# Mutational steps in a nanobody designed against YceI

The target was the polyisoprenoid-binding protein YceI from Actinokineospora.

Target sequence: MTAGVTPVAIELPESARYRLVPTRCSARFTVTKLGLFRVSGEFTVSSGAVSVADGVARVHAELDAASFRTAMSQRDKDIKSAKFLDVAVFPTLSYDGELVGDRIEGTLRVRDRLVPTDLALTVVHFGPDRVDATATARIDRFEAGLTKAKGIVGQFVDIALTVTLVRSEGERT

Starting nanobody (VHH), numbered sequentially along the chain: QVQLVESGGGLVQAEGSLRLSCLVSGDIFSAGFAGWYRQAPGKQREFVARIINPDRIEYADSVRGRFTISKDNSKKTLYLQMGSLQPEDTAVYYCRLMTTSGYWGQGTQVTVSS

In silico complex, binder last:
Amino acid sequence: MTAGVTPVAIELPESARYRLVPTRCSARFTVTKLGLFRVSGEFTVSSGAVSVADGVARVHAELDAASFRTAMSQRDKDIKSAKFLDVAVFPTLSYDGELVGDRIEGTLRVRDRLVPTDLALTVVHFGPDRVDATATARIDRFEAGLTKAKGIVGQFVDIALTVTLVRSEGERT
Amino acid sequence: QVQLVESGGGLVQAEGSLRLSCLVSGDIFSAGFAGWYRQAPGKQREFVARIINPDRIEYADSVRGRFTISKDNSKKTLYLQMGSLQPEDTAVYYCRLMTTSGYWGQGTQVTVSS
Repeated sequence: MTAGVTPVAIELPESARYRLVPTRCSARFTVTKLGLFRVSGEFTVSSGAVSVADGVARVHAELDAASFRTAMSQRDKDIKSAKFLDVAVFPTLSYDGELVGDRIEGTLRVRDRLVPTDLALTVVHFGPDRVDATATARIDRFEAGLTKAKGIVGQFVDIALTVTLVRSEGERT
Repeated sequence: QVQLVESGGGLVQAEGSLRLSCLVSGDIFSAGFAGWYRQAPGKQREFVARIINPDRIEYADSVRGRFTISKDNSKKTLYLQMGSLQPEDTAVYYCRLMTTSGYWGQGTQVTVSS
């Protein structure tokens, strides 16, 4: 028997700052190969913060591009090369967004391009000092300039995030 | 410092038209994506339209076919042409520019009378 996920209402204070707990976060990216097979990889979340000021929640997060892993080391090497992520030149993927209604709207920087990335948010736990949430998105890899392997690897990338945030004391935004 | 200044709002009768403009100060107008959002009293701010690049323009279902977003990079101005306006389009309309930071204008009121 597994516990279900129950969404909770978001209660934003007028001002607050939260930091991501990287060891309790995951960022999974999934594509379809040959129209049939789903291939997933994960990035390490390096850092992130949510700042609430004047009732506006702003999100920043960073992924370590070189941390990308799938089940196959040759694929990992290829994806990190100049052909795809070019991690030697672009070591970080970064996300910047704002909560607008029930979604986070923002951009994911992949290499030198900003890709519009809306996060469909599900808050799993919302307490005074900790927030647990999941989020999903779909992005178009061609908008990031990742156009190799057309016809083999699908155009759209599904993103699934799990995050834990802890409230920072004494900080103003 | 980046500022977004909306204009063109006002009172209009149902089935009427308005054109909103958003002038962007600063050098970042072409660096991200830009759009229009709206907020009616007692409601959450909602997406209306955005332009990501010339080949990708997105509209909320409620405005598709009635509203047209465009931009003029030389004038650093984003436009929203609103046609066939209905009372439910009444809201404060906000211009947004999203780069690595989000920028919002102060909003312009659109009121559609029946």

All structures and outcomes below were computed rather than measured, and remain unverified predictions.

Step 1. G102S replaced a CDR3 glycine that only grazed target E98. Under this variant, predicted interaction with the target was strongly favoured, and it became the incumbent. S102 packed against E98 and hydrogen-bonded to it, while binder N53 gained a hydrogen bond to target E143 and binder F33 lost contact with target T107. A small hydroxyl donor probably suited the carboxylate, to which glycine had offered no side chain.

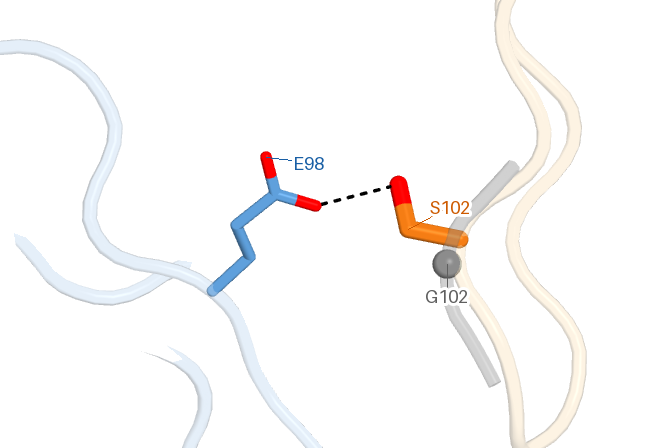
G102S beside target E98, with the old side chain in gray, the new one in orange and target residues in blue. Only one of the repeated predictions is pictured each time, with dashes for its possible hydrogen bonds; the text counts only contacts that most of the models share.

Step 2. F33Y added a hydroxyl to the CDR1 ring that rested on target P116. The predicted effect on binding was highly unfavourable, and F33 was kept. Y33 packed on target T107 and P116, while binder M98 lost contact with target D96. The hydroxyl made no hydrogen bond and may have been costly to bury, although the contacts did not explain so large a loss.

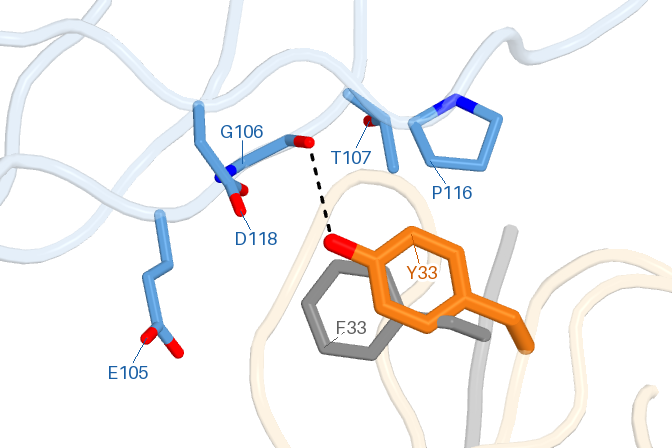
F33Y with target G106, T107 and P116.

Step 3. M98V shortened a CDR3 side chain that lay against target D96 and G106. With this mutation, predicted binding went down, and the incumbent stood. V98 only brushed target G106 and T107, and binder N53 lost its hydrogen bond to target E143. In this background, valine seemed too short to cover the strand surface that methionine had reached.

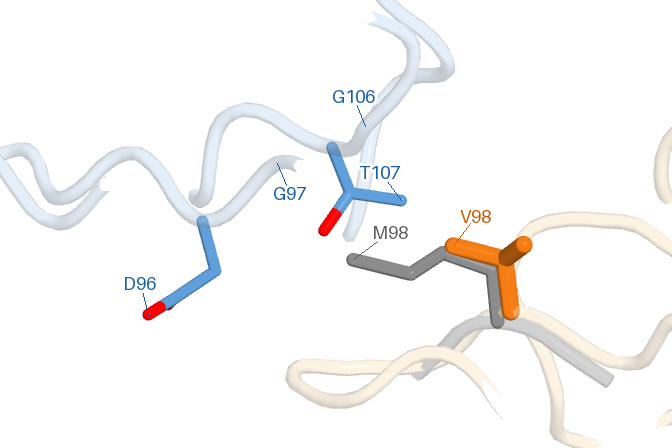
M98V with target D96, G106 and T107.

Step 4. F33S+M98S+T100R altered residues that packed on target P116 (F33), D96 and G106 (M98), and D96 and L114 (T100). Under this variant, modelled interaction was strongly disfavoured, and the mutations were discarded. No reliable binding pose emerged. The serines may have removed too much nonpolar surface, or the arginine may have crowded the site, but their effects could not be separated.

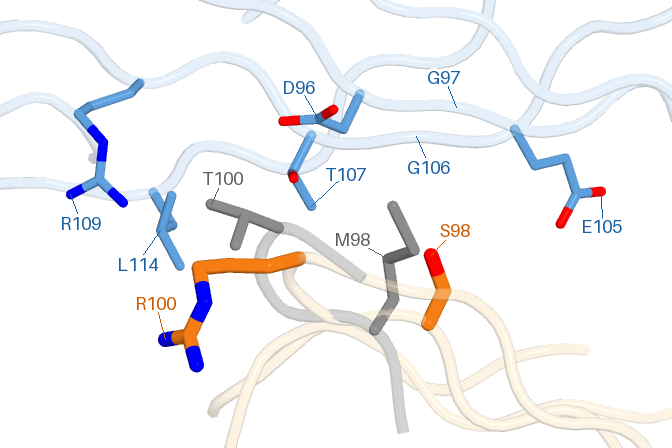
T100R and M98S with target D96, G106, R109 and L114.

Step 5. G32W+R50Y+I52L changed a CDR1 glycine that grazed target T107, L114 and P116, a CDR2 arginine salt-bridged to target D118, and a CDR2 isoleucine packed on P116. The expected effect on binding was highly unfavourable, leaving the incumbent in place. The complex could not be modelled with confidence. Tyrosine could not supply the positive charge opposite D118, and tryptophan may not have fitted where glycine had sat; either could have contributed.

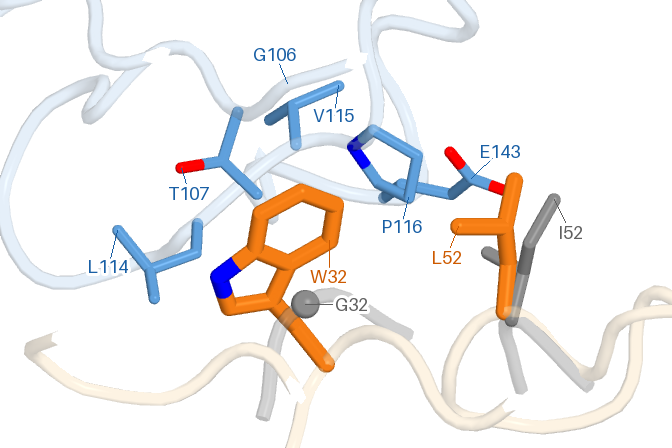
G32W and I52L, superposed on the incumbent's pose, with target T107, L114 and P116.

Step 6. F33N exchanged the ring on target P116 for a small polar amide. With this mutation, predicted binding fell sharply, and F33 was again retained. The variant had no dependable pose. Aromatic faces pack well against proline rings, and the failure of this single mutation suggested that the interface relied on such packing.

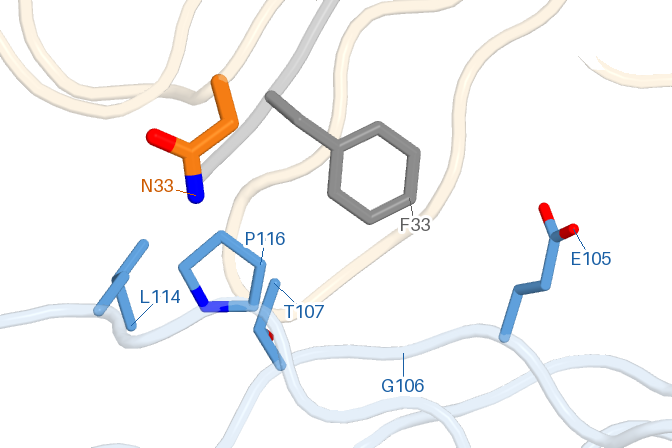
F33N with target T107, L114 and P116.

Step 7. S30N changed a CDR1 residue with no persistent target contact. Under this variant, predicted interaction was essentially unaffected, and the mutation was not adopted. N30 likewise stayed clear of the target, which probably explained the tolerance. Elsewhere, binder F33 regained target T107, while binder N53 lost its hydrogen bond to target E143.

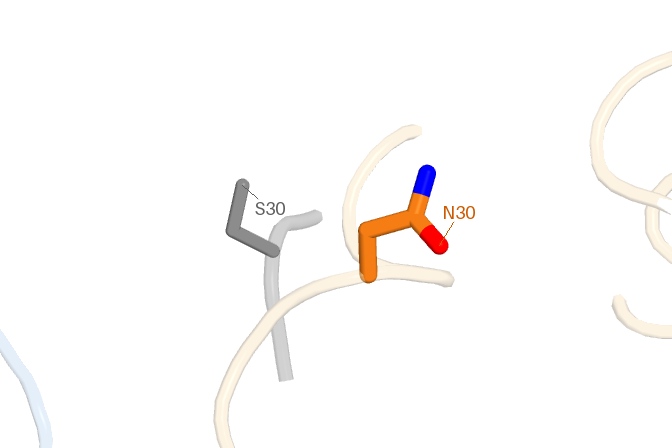
S30N, with no target residue near enough to be drawn.

Step 8. I52L+N53T+M98V changed the CDR2 residues that packed on target P116 (I52) and hydrogen-bonded to target E143 (N53), along with the methionine on target D96 and G106. The predicted effect on binding was favourable, and the variant became the incumbent. L52 kept the P116 contact, T53 packed on P116 and E143, V98 packed on G106, and binder F33 regained target T107. Since M98V alone had been detrimental, the CDR2 mutations may have offset or accommodated it by fitting more closely around P116, although neither was tested alone.

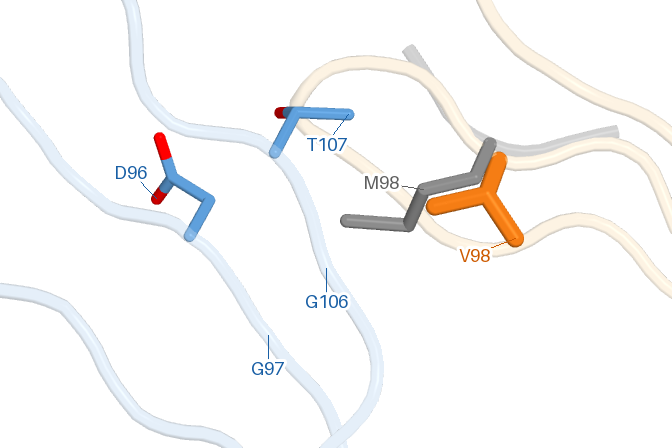
M98V with target D96, G106 and T107.

Step 9. S30N+A31E+F33Y changed three CDR1 residues: S30 had no lasting contact, A31 grazed target L114, and F33 now packed on target G106, T107 and P116. With these mutations, predicted binding went up, and all were carried forward. Neither N30 nor E31 engaged the target steadily. Y33 packed on T107 and P116 and, unlike in step 2, hydrogen-bonded to the G106 backbone. The mutations from step 8 may have let the hydroxyl reach this partner, but the gain could not be assigned to F33Y alone.

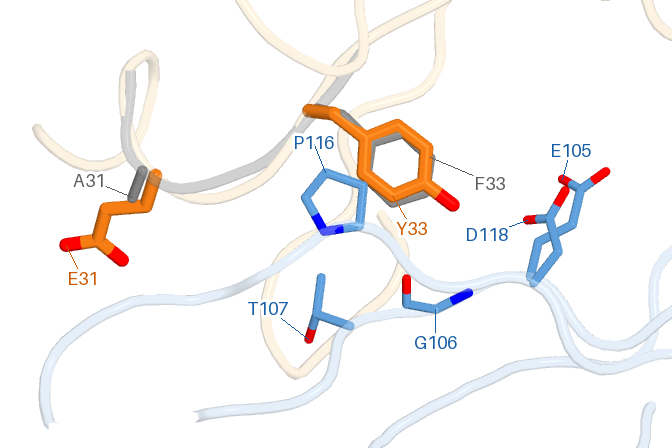
F33Y and A31E with target G106, T107 and P116.

Step 10. G32N+Y33D+S102Y replaced the glycine grazing target L114, the tyrosine on target G106, T107 and P116, and the serine hydrogen-bonded to target E98. Under this variant, computed interaction was strongly disfavoured, and the incumbent was retained. No trustworthy pose was obtained. Loss of the ring at position 33 echoed step 6, and aspartate may also have been repelled by this acidic surface, though the other mutations could have contributed.

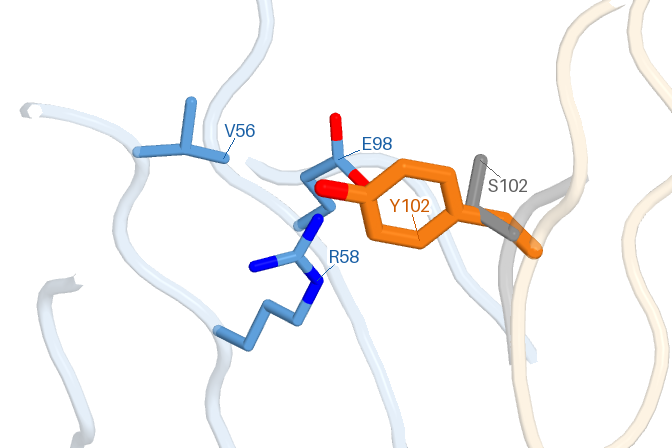
S102Y, superposed on the incumbent's pose, with target V56, R58 and E98.

Step 11. I28L+D55T+S101E changed one residue in each CDR, none in steady contact with the target. The predicted effect on binding was neutral, and the incumbent was unchanged. The replacements also stayed out of contact, suggesting that these positions could tolerate even changes of charge.

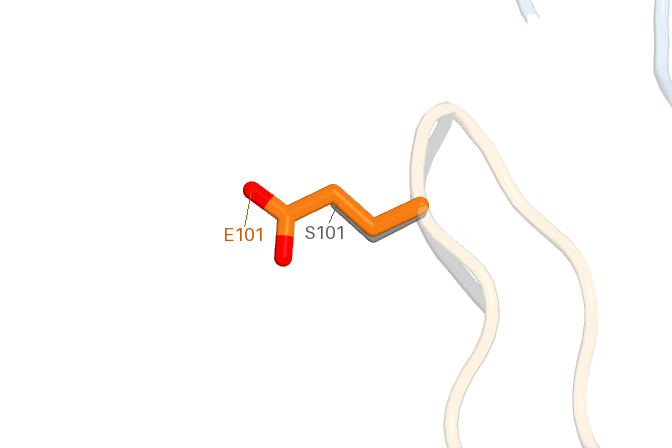
S101E, with no target residue within drawing range.

Step 12. T99S removed a methyl group from a CDR3 residue whose backbone hydrogen-bonded to target T107. With this mutation, predicted binding stayed about level, and T99 was kept. S99 made the same bond. Because the contact ran through the main chain, the methyl group probably mattered little.

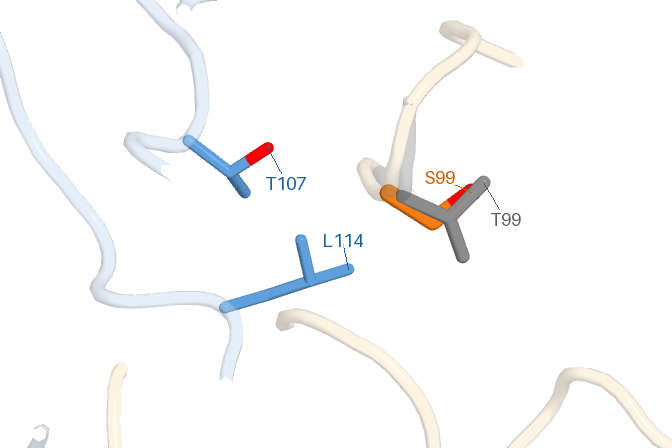
T99S with target T107 and L114.

Step 13. R50F+R56N+S102Q replaced two CDR2 arginines and the serine bonded to target E98. R50 had formed salt bridges with target E105 and D118, despite lying near target R103; R56 had paired with target E143 and hydrogen-bonded to the target P116 backbone. Under this variant, predicted interaction was strongly disfavoured, and it was set aside. Its placement on the target was uncertain. Removing positive charges that faced carboxylates was a plausible cause, although S102Q could not be excluded.

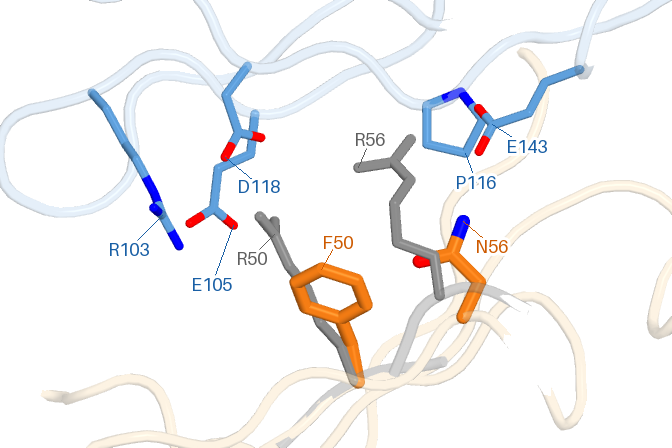
R50F and R56N, superposed on the incumbent's pose, with target R103, E105, D118 and E143.

Step 14. T53V swapped a hydroxyl for a methyl group in the CDR2 residue packed on target P116 and E143. The expected effect on binding was unfavourable, and T53 remained. V53 made only glancing contact with both, and binder R56 lost its hydrogen bond to the P116 backbone. As threonine and valine are similar in shape, polarity probably mattered beside the glutamate, where both asparagine and threonine had been accommodated.

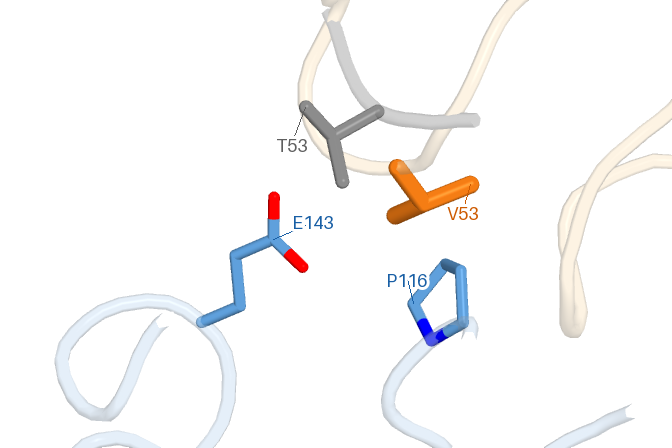
T53V with target P116 and E143.

Step 15. R96Q+T100N+S102Y changed CDR3 residues that formed a salt bridge with target E105 (R96), packed on target D96 and L114 (T100), and hydrogen-bonded to target E98 (S102). With these mutations, predicted binding dropped steeply, and the incumbent held. No convincing pose was found. Glutamine lacked the charge to pair with E105, and tyrosine may have been too large for the serine's site, but no single cause was isolated.

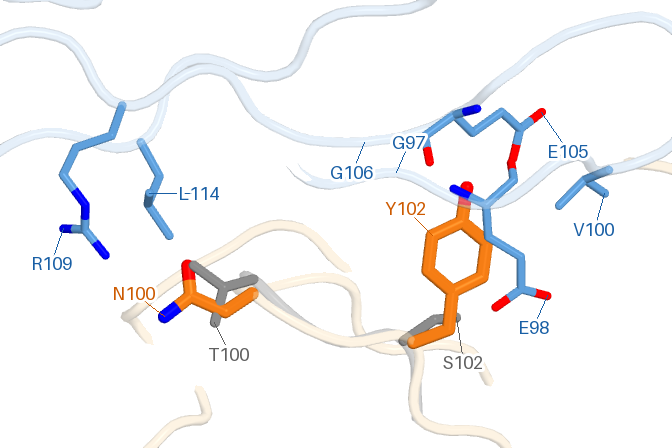
T100N and S102Y, superposed on the incumbent's pose, with target E98, E105 and L114.

Step 16. G32N+R56S+S102L altered the glycine near target L114, the arginine engaging target E143 and the P116 backbone, and the serine on target E98. Under this variant, modelled interaction was strongly disfavoured, and the mutations were rejected. The pose was again unresolved. Serine could not replace the salt bridge, and leucine offered E98 no side-chain donor; either loss, or added bulk at position 32, may have been responsible.

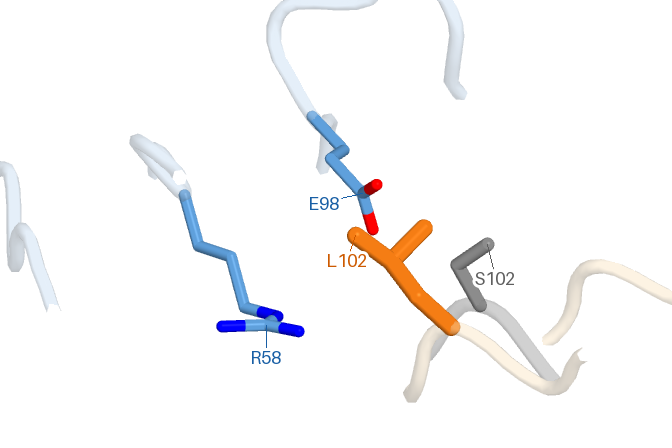
S102L, superposed on the incumbent's pose, with target R58 and E98.

The best design overall was the incumbent from step 9, carrying S30N+A31E+F33Y+I52L+N53T+M98V+G102S. It had a confidently modelled interface and was predicted to bind far better than the starting nanobody.

Final sequence: QVQLVESGGGLVQAEGSLRLSCLVSGDIFNEGYAGWYRQAPGKQREFVARILTPDRIEYADSVRGRFTISKDNSKKTLYLQMGSLQPEDTAVYYCRLVTTSSYWGQGTQVTVSS

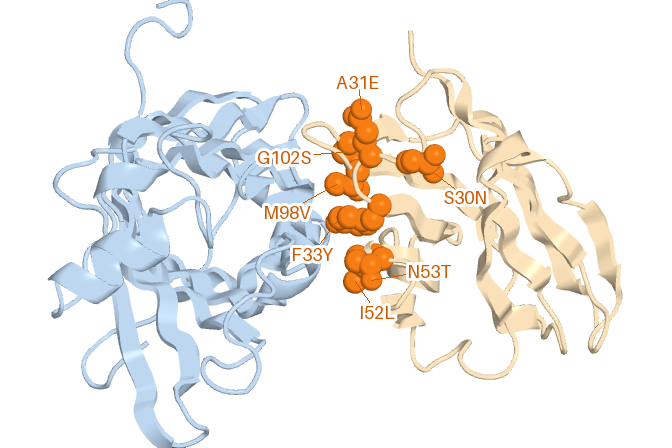
The final complex, with the target in pale blue, the binder in pale orange and side chains that differ from the start as orange spheres.

Overall, the predictions favoured a binder that met the target's acidic strand surface with positive charges and hydrogen-bond donors. Binder R50 paired with target E105 and D118, binder R96 with E105, and binder R56 with the helical target residue E143, while framework Y37 hydrogen-bonded to E105. A serine at binder position 102, opposite target E98, gave the clearest gain from a single mutation.

Around target P116, the predictions favoured an aromatic ring at binder position 33, an aliphatic side chain at 52 and threonine over valine at 53. Tyrosine at 33 and valine at 98 appeared in improved designs only in combination with other mutations, with the tyrosine bonded to the target G106 backbone. Binder T100 covered target D96 and L114, and position 99 contributed through its backbone. Binder positions 28, 30, 55 and 101 tolerated the substitutions tried.

The predictions argued most directly against losing the ring at binder position 33 or the hydroxyl at 53. Variants that removed the interface arginines, replaced binder G32 or T100, or enlarged S102 also fared very poorly, although those changes were only ever tested in combination.